# Substitutions in an antibody Fv against a Paenibacillus DUF3806 domain-containing protein

Target, the DUF3806 domain-containing protein from Paenibacillus: MEDLEIQETINKYCELAISYAQSFNCNLTFEEPSIHIVEEILNHNWNKLMNADEEEKPTDNQIWSMAVVWGTYVGEVMKKSIGEPCKWIFEDGELLLEINKIKANPIIKAYKRIINGPEDSIVSFYDIGCMKLKEYIRTGSW

Starting Fv, numbered sequentially along each chain: VH: QVQLVQSGAEVKKPGSSVKVSCKASGGSSGYPYLSWVRQAPGQGLEWMGGIDLILGEANYAQKFQGRVTITADESSAYMELSSLRSEDTAVYYCATGKGISYRTYLIYWGQGTLVTVSS VL: DIQMTQSPSTLSASVGDRVTITCRASQNINNKLAWYQQKPGKAPNLLIYKASTLHTGVPSRFSGSGSGTEFTLTISSLQPDDLATYYCQQYDGPPTFGQGTKVEVK

Co-folded model of the target and the binder:
């Protein structure tokens, strides 16, 4: 019901991510290796932010839009990799992945990757996040 | 802080259309859904519709379906109301909250645009 | 559409009074309710969301309560700056507002 509406919105953002990646001659497949493609795209966005002339710098709204698009794609790959009971929720204006009360925010991580650069690696977030959340499902211990 | 600045007041004849603009500015992370709310003189607030600024997808209140068109570009949103009648005289506000959809409370409001419909 | 009904329509009170405004939804909206204050010639200002959460910068004399179908906005000690019209708004579906409650000085 509400969960279905959230998932439908996520699917639309992912379709936009697929379309944008095609402009980089990349095909997003929702498989884990495609997270590296997203890292490279976010690195391009970071380089543009750091190096572009003032007139060509992305605006705050453009940066946030990129974070939503790429972050939701990463999160959907995480959701597919982790499986039930991982789901998207909408809480206090944020799209989050949730398992019980543990939450992950791939959108904010993508945002930080664009703003801060390689220190906020999206691949590292994905790998560590999936590992920790799968362990939590298995053991019940966070 | 998000600031929403709307276009100026308009006087229109019945049967015509009006297009009100709303420009977002400020240094905060954006909220992707922008709503339009109107208020007739001495009356309450009425949600007309809104738009997801990333997807470009609009939603409309049932009452306005077919008469209202909501669009956006990279920095601005627009609300166009057609087939104007005297009861469309109102202040029209743009507003945003924290939501990704119309299911949201509204934090930042434009200053309002008075549209007067009279012959 | 979810209908929101406010009462009273107009309320007269003295500075220092406790003021209570009620809002009823035509169906269960859980806690998806916001309260706004509007002064003449100005846009509404958010006071409360999620039925009881005070928005940043709103004075602590404002509080909200309720869930499901019945909600209350309370001003614990009315100040002159609180003379305004108050609206509830549900956001469980397409947004709808109450008709408003005008608070006047007695």
């Amino acid at each position: 019901m509400e969960d279905l509406e959230i998932q439908e919105t996520i699917n639309k953002y992912c379709e936009l991510a697929i379309s944008y990646a095609q402009s980089f001659n990349c095909n997003l497949t929702f498989e884990e290796p495609s997270i590296h493609i997203v890292e490279e795209i976010l690195n391009h966005n970071w380089n543009k932010l750091m190096n572009a002339d003032e007139e060509e710098k992305p605006t705050d709204n453009q940066i946030w839009s990129m974070a939503v698009v790429w972050g939701t794609y990463v999160g959907e790959v995480m959701k597919k990799s982790i499986g039930e009971p991982c789901k998207w929720i909408f809480e206090d204006g944020e799209l989050l992945l949730e398992i019980n009360k543990i939450k992950a925010n791939p959108i904010i991580k993508a945002y930080k990757r664009i703003i801060n650069g390689p220190e906020d690696s999206i691949v590292s977030f994905y790998d560590i996040g999936c590992m920790k959340l799968k362990e939590y499902i298995r053991t019940g211990s966070w | 802080q998000v600031q929403l600045v709307q276009s100026g007041a308009e006087v229109k004849k019945p049967g015509s259309s009006v297009k009100v603009s709303c420009k977002a500015s400020g240094g905060s992370s954006g909220y992707p859904y922008l709503s339009w709310v109107r208020q007739a003189p001495g009356q309450g607030l009425e949600w007309m519709g809104g738009i997801d600024l990333i997807l470009g997808e609009a939603n409309y209140a049932q009452k306005f379906q077919g008469r209202v068109t909501i669009t956006a570009d990279e920095s601005s949103a627009y609300m166009e109301l057609s087939s104007l009648r005297s009861e469309d005289t109102a202040v029209y506000y743009c507003a945003t909250g924290k939501g990704i959809s119309y299911r949201t409370y509204l934090i930042y409001w434009g200053q309002g645009t008075l549209v007067t419909v009279s012959s | 559409d979810i209908q929101m009904t406010q009462s009273p329509s107009t309320l007269s009170a003295s500075v220092g009074d406790r003021v209570t405004i009620t809002c009823r939804a035509s169906q269960n909206i859980n806690n998806k309710l916001a309260w706004y204050q509007q002064k003449p010639g100005k846009a509404p200002n958010l006071l409360i969301y999620k039925a009881s959460t005070l928005h940043t910068g709103v004075p602590s004399r404002f509080s909200g309560s309720g869930s499901g179908t019945e909600f209350t906005l309370t001003i614990s000690s009315l100040q002159p700056d609180d003379l305004a019209t108050y609206y509830c708004q549900q956001y469980d579906g397409p947004p709808t507002f109450g008709q408003g409650t005008k608070v006047e000085v007695k």

Every structure and outcome below reflects how a prediction model saw the interface, and none was measured in a lab.

## Heavy S101I

Heavy S101I, in CDR-H3, was predicted to improve binding over the starting Fv and became the baseline. The serine had made no consistent contact, whereas isoleucine rested against target T9 and F90. Neighbouring heavy I100 gave up those residues and reached target Y13, heavy Y102 hydrogen-bonded to target E5, and heavy K98 formed a backbone hydrogen bond with target G93. The added hydrophobic bulk probably helped the whole loop settle.

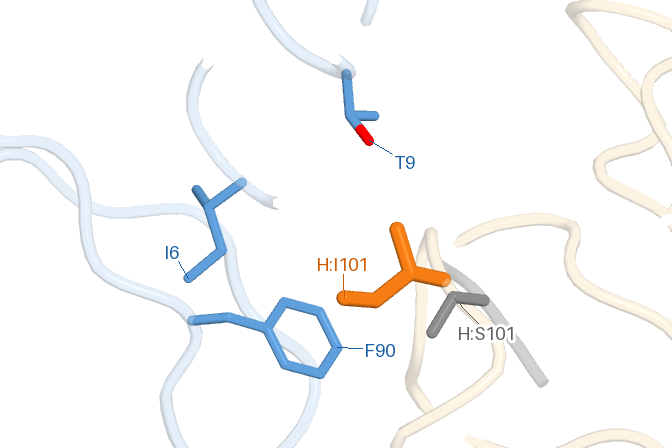
Heavy S101I beside target I6, T9 and F90, with the old side chain in gray, the new one in orange and target residues in blue. Each close-up shows one of several predicted models, with close polar atoms joined by dashes; the text goes by what most predictions agree on, which may be fewer bonds.

## Heavy S29G/Y31R/I54E/Y105F

Heavy S29G/Y31R/I54E/Y105F was predicted to impair binding severely and was dropped. The Fv could no longer be placed reliably, leaving no new contacts to interpret. In the baseline, heavy I54 in CDR-H2 had nestled against target Y13, S65 and V68, while the other substituted positions made glancing contact at most. Burying a carboxylate in that largely nonpolar patch is a plausible cause, although I54E was never tested alone.

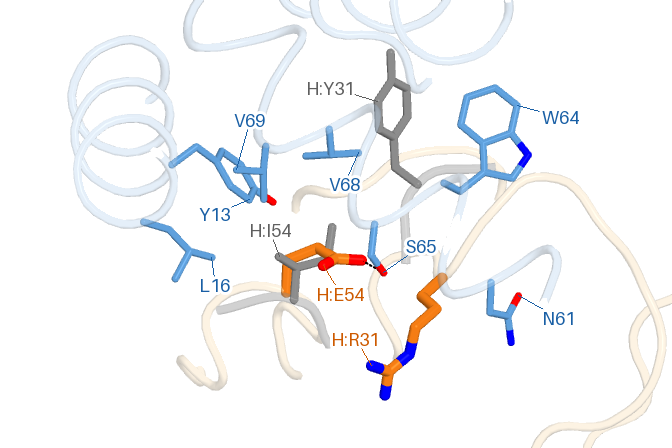
Heavy I54E and Y31R with target Y13, N61, W64, S65 and V68.

## Heavy G99D

With heavy G99D in CDR-H3, the prediction was impaired binding, so glycine stayed. It had only brushed target F90 and G93. Aspartate pressed against F90, but heavy I101 lost that ring and heavy K98 lost its backbone hydrogen bond to target G93. Despite gains elsewhere, a charged group was probably a poor replacement for isoleucine beside an aromatic ring.

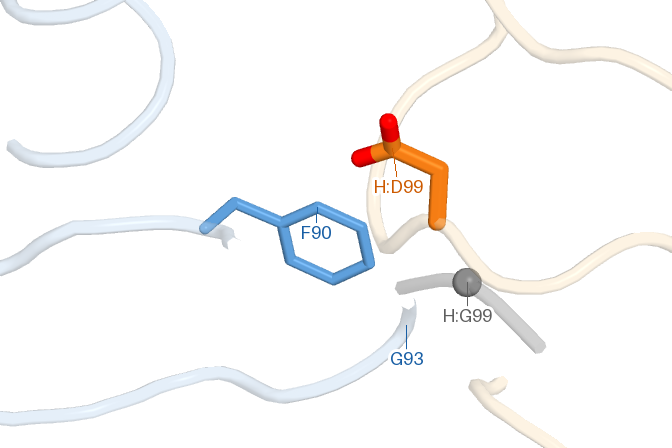
Heavy G99D next to target F90 and G93.

## Heavy P32L

The CDR-H1 substitution heavy P32L was predicted to improve binding and joined S101I in the baseline. Proline had had no stable partner, while leucine reached target W64. Covering part of the broad indole surface apparently outweighed losing the backbone hydrogen bond between heavy K98 and target G93.

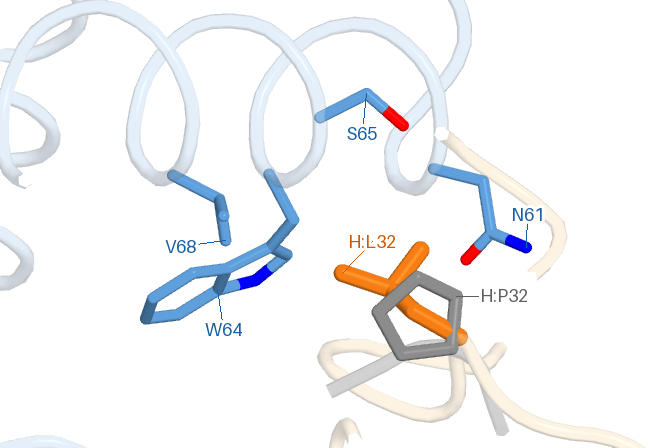
Heavy P32L with target N61, W64, S65 and V68.

## Light K32Y

Light K32Y, in CDR-L1, was predicted to impair binding, leaving the baseline unchanged. The lysine had formed a salt bridge with target E2 in the starting Fv but no longer held a persistent contact, and tyrosine merely grazed target F90. These contacts did not explain the result.

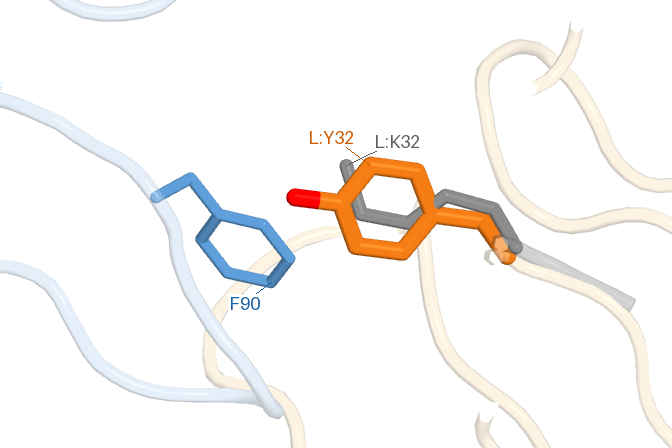
Light K32Y near target F90.

## Heavy R103I

Impaired binding was predicted for heavy R103I in CDR-H3, and it was set aside. Arginine had formed salt bridges with target D3 and E5. Isoleucine instead lay against target M1, which also gained a backbone hydrogen bond with light D92, while heavy Y102 stopped leaning on target E5. This acidic stretch seemed to prefer a polar partner.

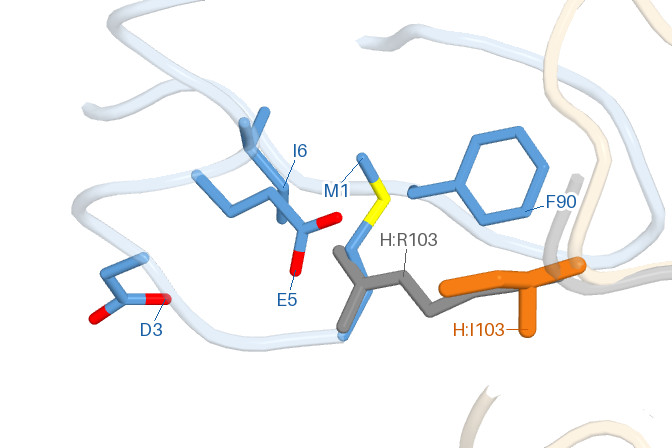
Heavy R103I among target M1, D3, E5, I6 and F90.

## Heavy L55Y

In CDR-H2, heavy L55Y was predicted to impair binding, so leucine remained. It had sat against target K12 and Y13. Tyrosine kept K12, reached target L16 and hydrogen-bonded to target E15, but it left Y13, and heavy L32 came off target W64. The new contacts probably failed to repay the loss of close fit against those aromatic rings.

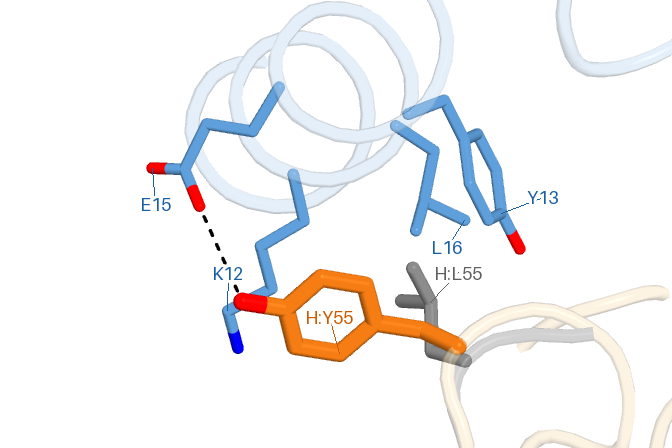
Heavy L55Y alongside target K12, Y13, E15 and L16.

## Heavy S28A/Y31M/I54Y/R103Q

The design carrying heavy S28A/Y31M/I54Y/R103Q was predicted to impair binding greatly and was discarded. No trustworthy binding orientation emerged. Tyrosine may have been too large for the space heavy I54 occupied among target Y13, S65 and V68, and glutamine could not reproduce the salt bridges of heavy R103. Heavy Y31 had also bonded to target N61 through the backbone, so the blame could not be assigned to one substitution.

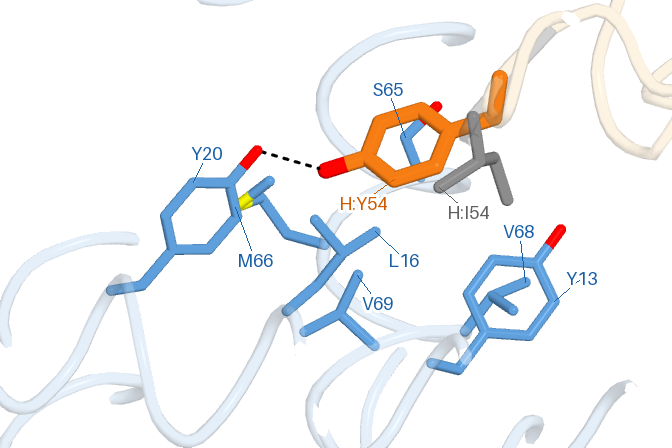
Heavy I54Y with surrounding target residues, including Y13, L16, S65, V68 and V69.

## Heavy S28G

Heavy S28G, in CDR-H1, left predicted binding about the same and was not adopted. Serine had skimmed target D60, and glycine skimmed D60 and N61, while heavy L55 picked up target L16. The serine side chain appeared to contribute little at this edge of the interface.

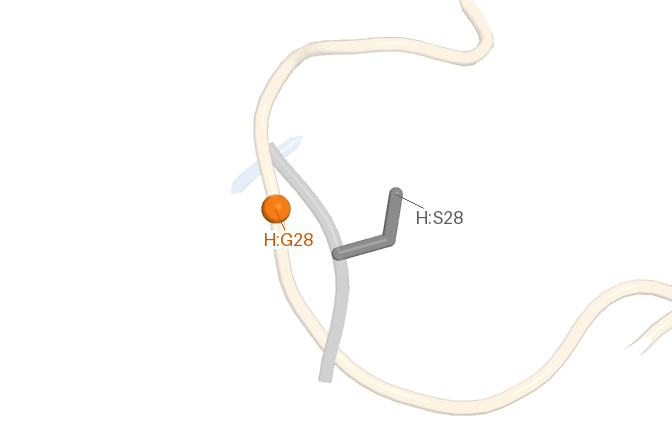
Heavy S28G, with no target residue near enough to draw.

## Heavy S28P

Heavy S28P was predicted to make little difference to binding, and the baseline kept serine. Proline made the same faint contact with target D60, and heavy L55 again reached target L16. Tolerance of both flexible glycine and rigid proline suggested an undemanding position.

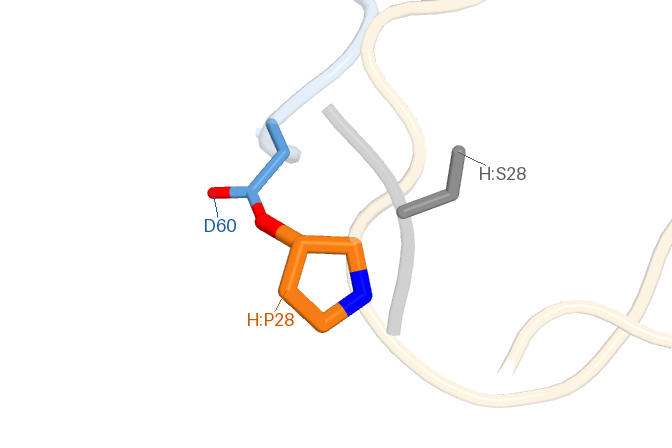
Heavy S28P near target D60.

## Heavy I100K

Heavy I100K, in CDR-H3, was predicted to impair binding sharply and was rejected. Isoleucine had rested on target L95, a strand residue, whereas lysine lay against target F90 instead. The charged amine was probably hard to accommodate in the hydrophobic spot that isoleucine had filled.

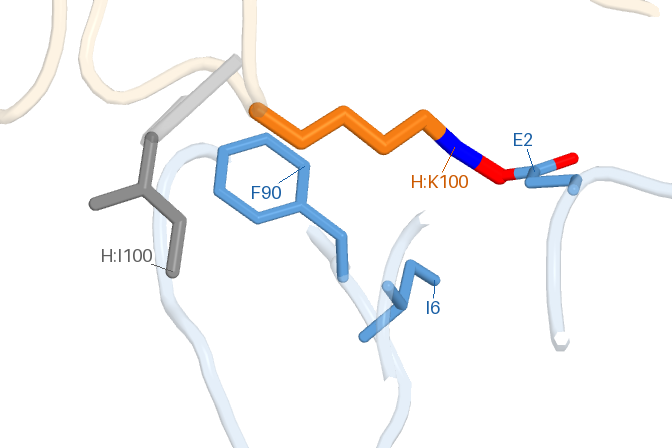
Heavy I100K with target E2, I6 and F90, the old binder superimposed on the new pose.

## Heavy I100R

For heavy I100R, the prediction was impaired binding, and the baseline stood. Arginine retained target L95 and added V68, although heavy Y102 fitted less closely against target E5. Its long side chain may have preserved enough nonpolar contact to cost less than lysine, while still bringing an unwelcome charge.

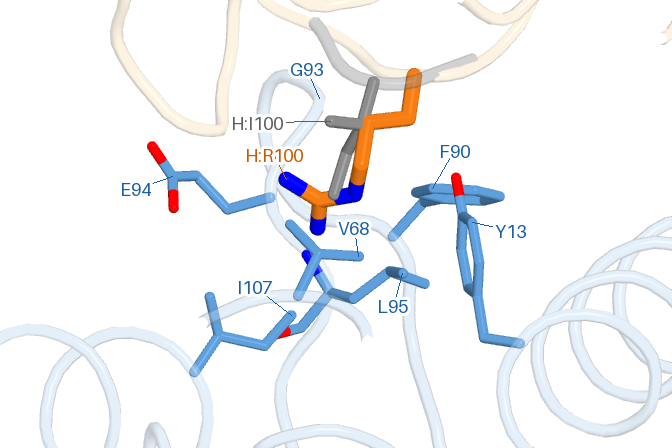
Heavy I100R among target Y13, V68, F90 and L95.

## Heavy I100A

Heavy I100A was predicted to impair binding and was not kept. Alanine contacted target Y13 in place of L95. Nearby, heavy K98 gained target G93 and heavy I101 gained target T9, but a methyl group probably left the hydrophobic site underfilled.

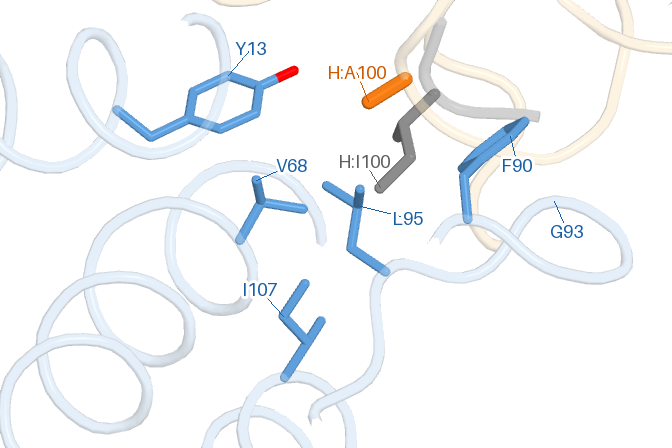
Heavy I100A with target Y13, V68, F90 and L95.

## Heavy I100S

A large impairment of binding was predicted for heavy I100S, so isoleucine stayed. Serine hydrogen-bonded to target Y13 but lost L95, and heavy Y102 let go of target E5. Being both small and polar likely made serine a poorer fit than alanine, even with the new hydrogen bond.

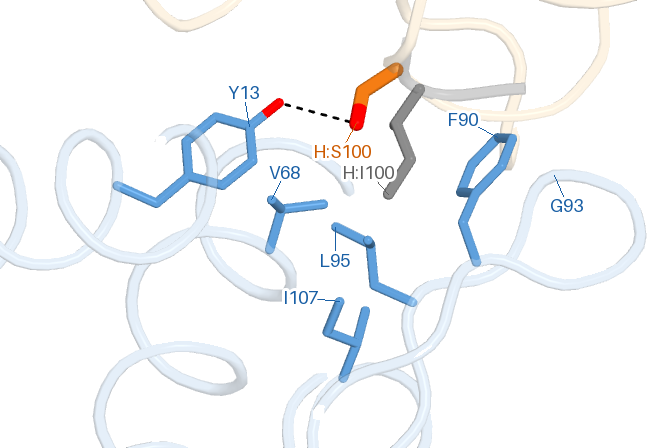
Heavy I100S beside target Y13, V68, F90 and L95.

## Heavy G56K/R103H/T104E with light K32Y

Heavy G56K/R103H/T104E together with light K32Y was predicted to improve binding and became the baseline. Heavy H103 exchanged arginine's salt bridges for close contact with target M1 and E5, plus a hydrogen bond to E5. Heavy positions 56 in CDR-H2 and 104 in CDR-H3 had no lasting target contact before or after, and light Y32 only brushed target M1.

The Fv also shifted on the target. Heavy L32 reached target V68, and heavy Y31 and framework E74 gained backbone hydrogen bonds to target W64 and N61, respectively. Meanwhile heavy I101 left target F90, heavy Y102 lost its hydrogen bond to target E5, and heavy E57 sat less snugly against target K12.

Histidine may have combined the M1 contact seen with isoleucine and a polar bond to E5, but no substitution here could be credited alone. Light K32Y had been unfavorable by itself, so either its effect depended on context or the others outweighed it.

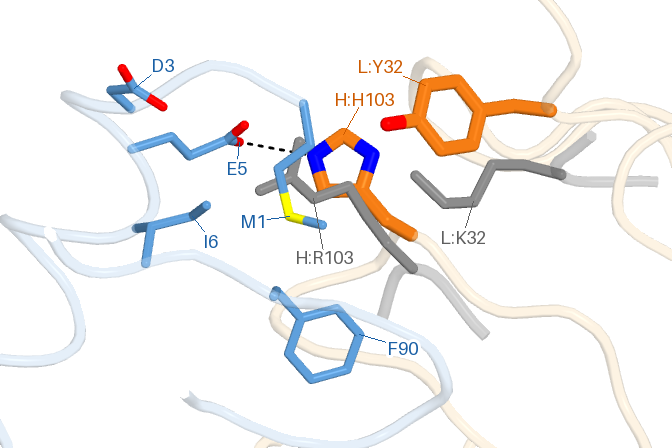
Heavy R103H and light K32Y with target M1, D3, E5, I6 and F90.

## Heavy P32L/G56K/S101I/R103H/T104E with light K32Y

These accumulated substitutions gave the best design overall, which was predicted to bind far better than the starting Fv, with a confidently modelled interface.

Final sequence: VH: QVQLVQSGAEVKKPGSSVKVSCKASGGSSGYLYLSWVRQAPGQGLEWMGGIDLILKEANYAQKFQGRVTITADESSAYMELSSLRSEDTAVYYCATGKGIIYHEYLIYWGQGTLVTVSS VL: DIQMTQSPSTLSASVGDRVTITCRASQNINNYLAWYQQKPGKAPNLLIYKASTLHTGVPSRFSGSGSGTEFTLTISSLQPDDLATYYCQQYDGPPTFGQGTKVEVK

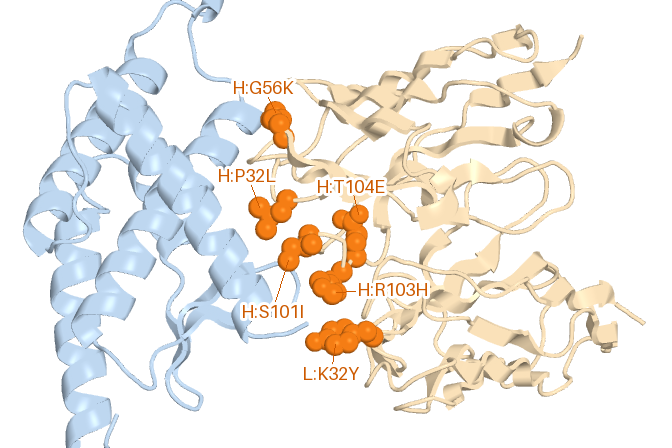
The whole final complex, with the target in pale blue, the binder in pale orange and side chains that differ from the start as orange spheres.

## What this target wants from a binder

The predictions favored a hydrophobic core supplied by the heavy chain. In the final design, heavy I100 met target M1, T9, F90 and L95, heavy I54 and L55 gathered around target Y13, and heavy L32 covered target W64 and V68. Branched aliphatic side chains suited these sites, and the only single substitutions that helped placed them at heavy 32 and 101, which had lacked stable contacts.

Around that core, the favored design offered polar partners: heavy D52 for target Y13, heavy E57 for target K12, heavy E74 for target N61 and Q62, and light K50 for target D92. None of these was varied, so their importance remained an inference. Heavy 103 appeared to need a side chain able to bond with target E5, while heavy 28 tolerated change.

The predictions argued against small or charged residues at heavy 100, aspartate at heavy 99, tyrosine at heavy 55 and isoleucine at heavy 103. Charge or aromatic bulk at heavy 54 also looked risky, though that evidence came only from combined substitutions.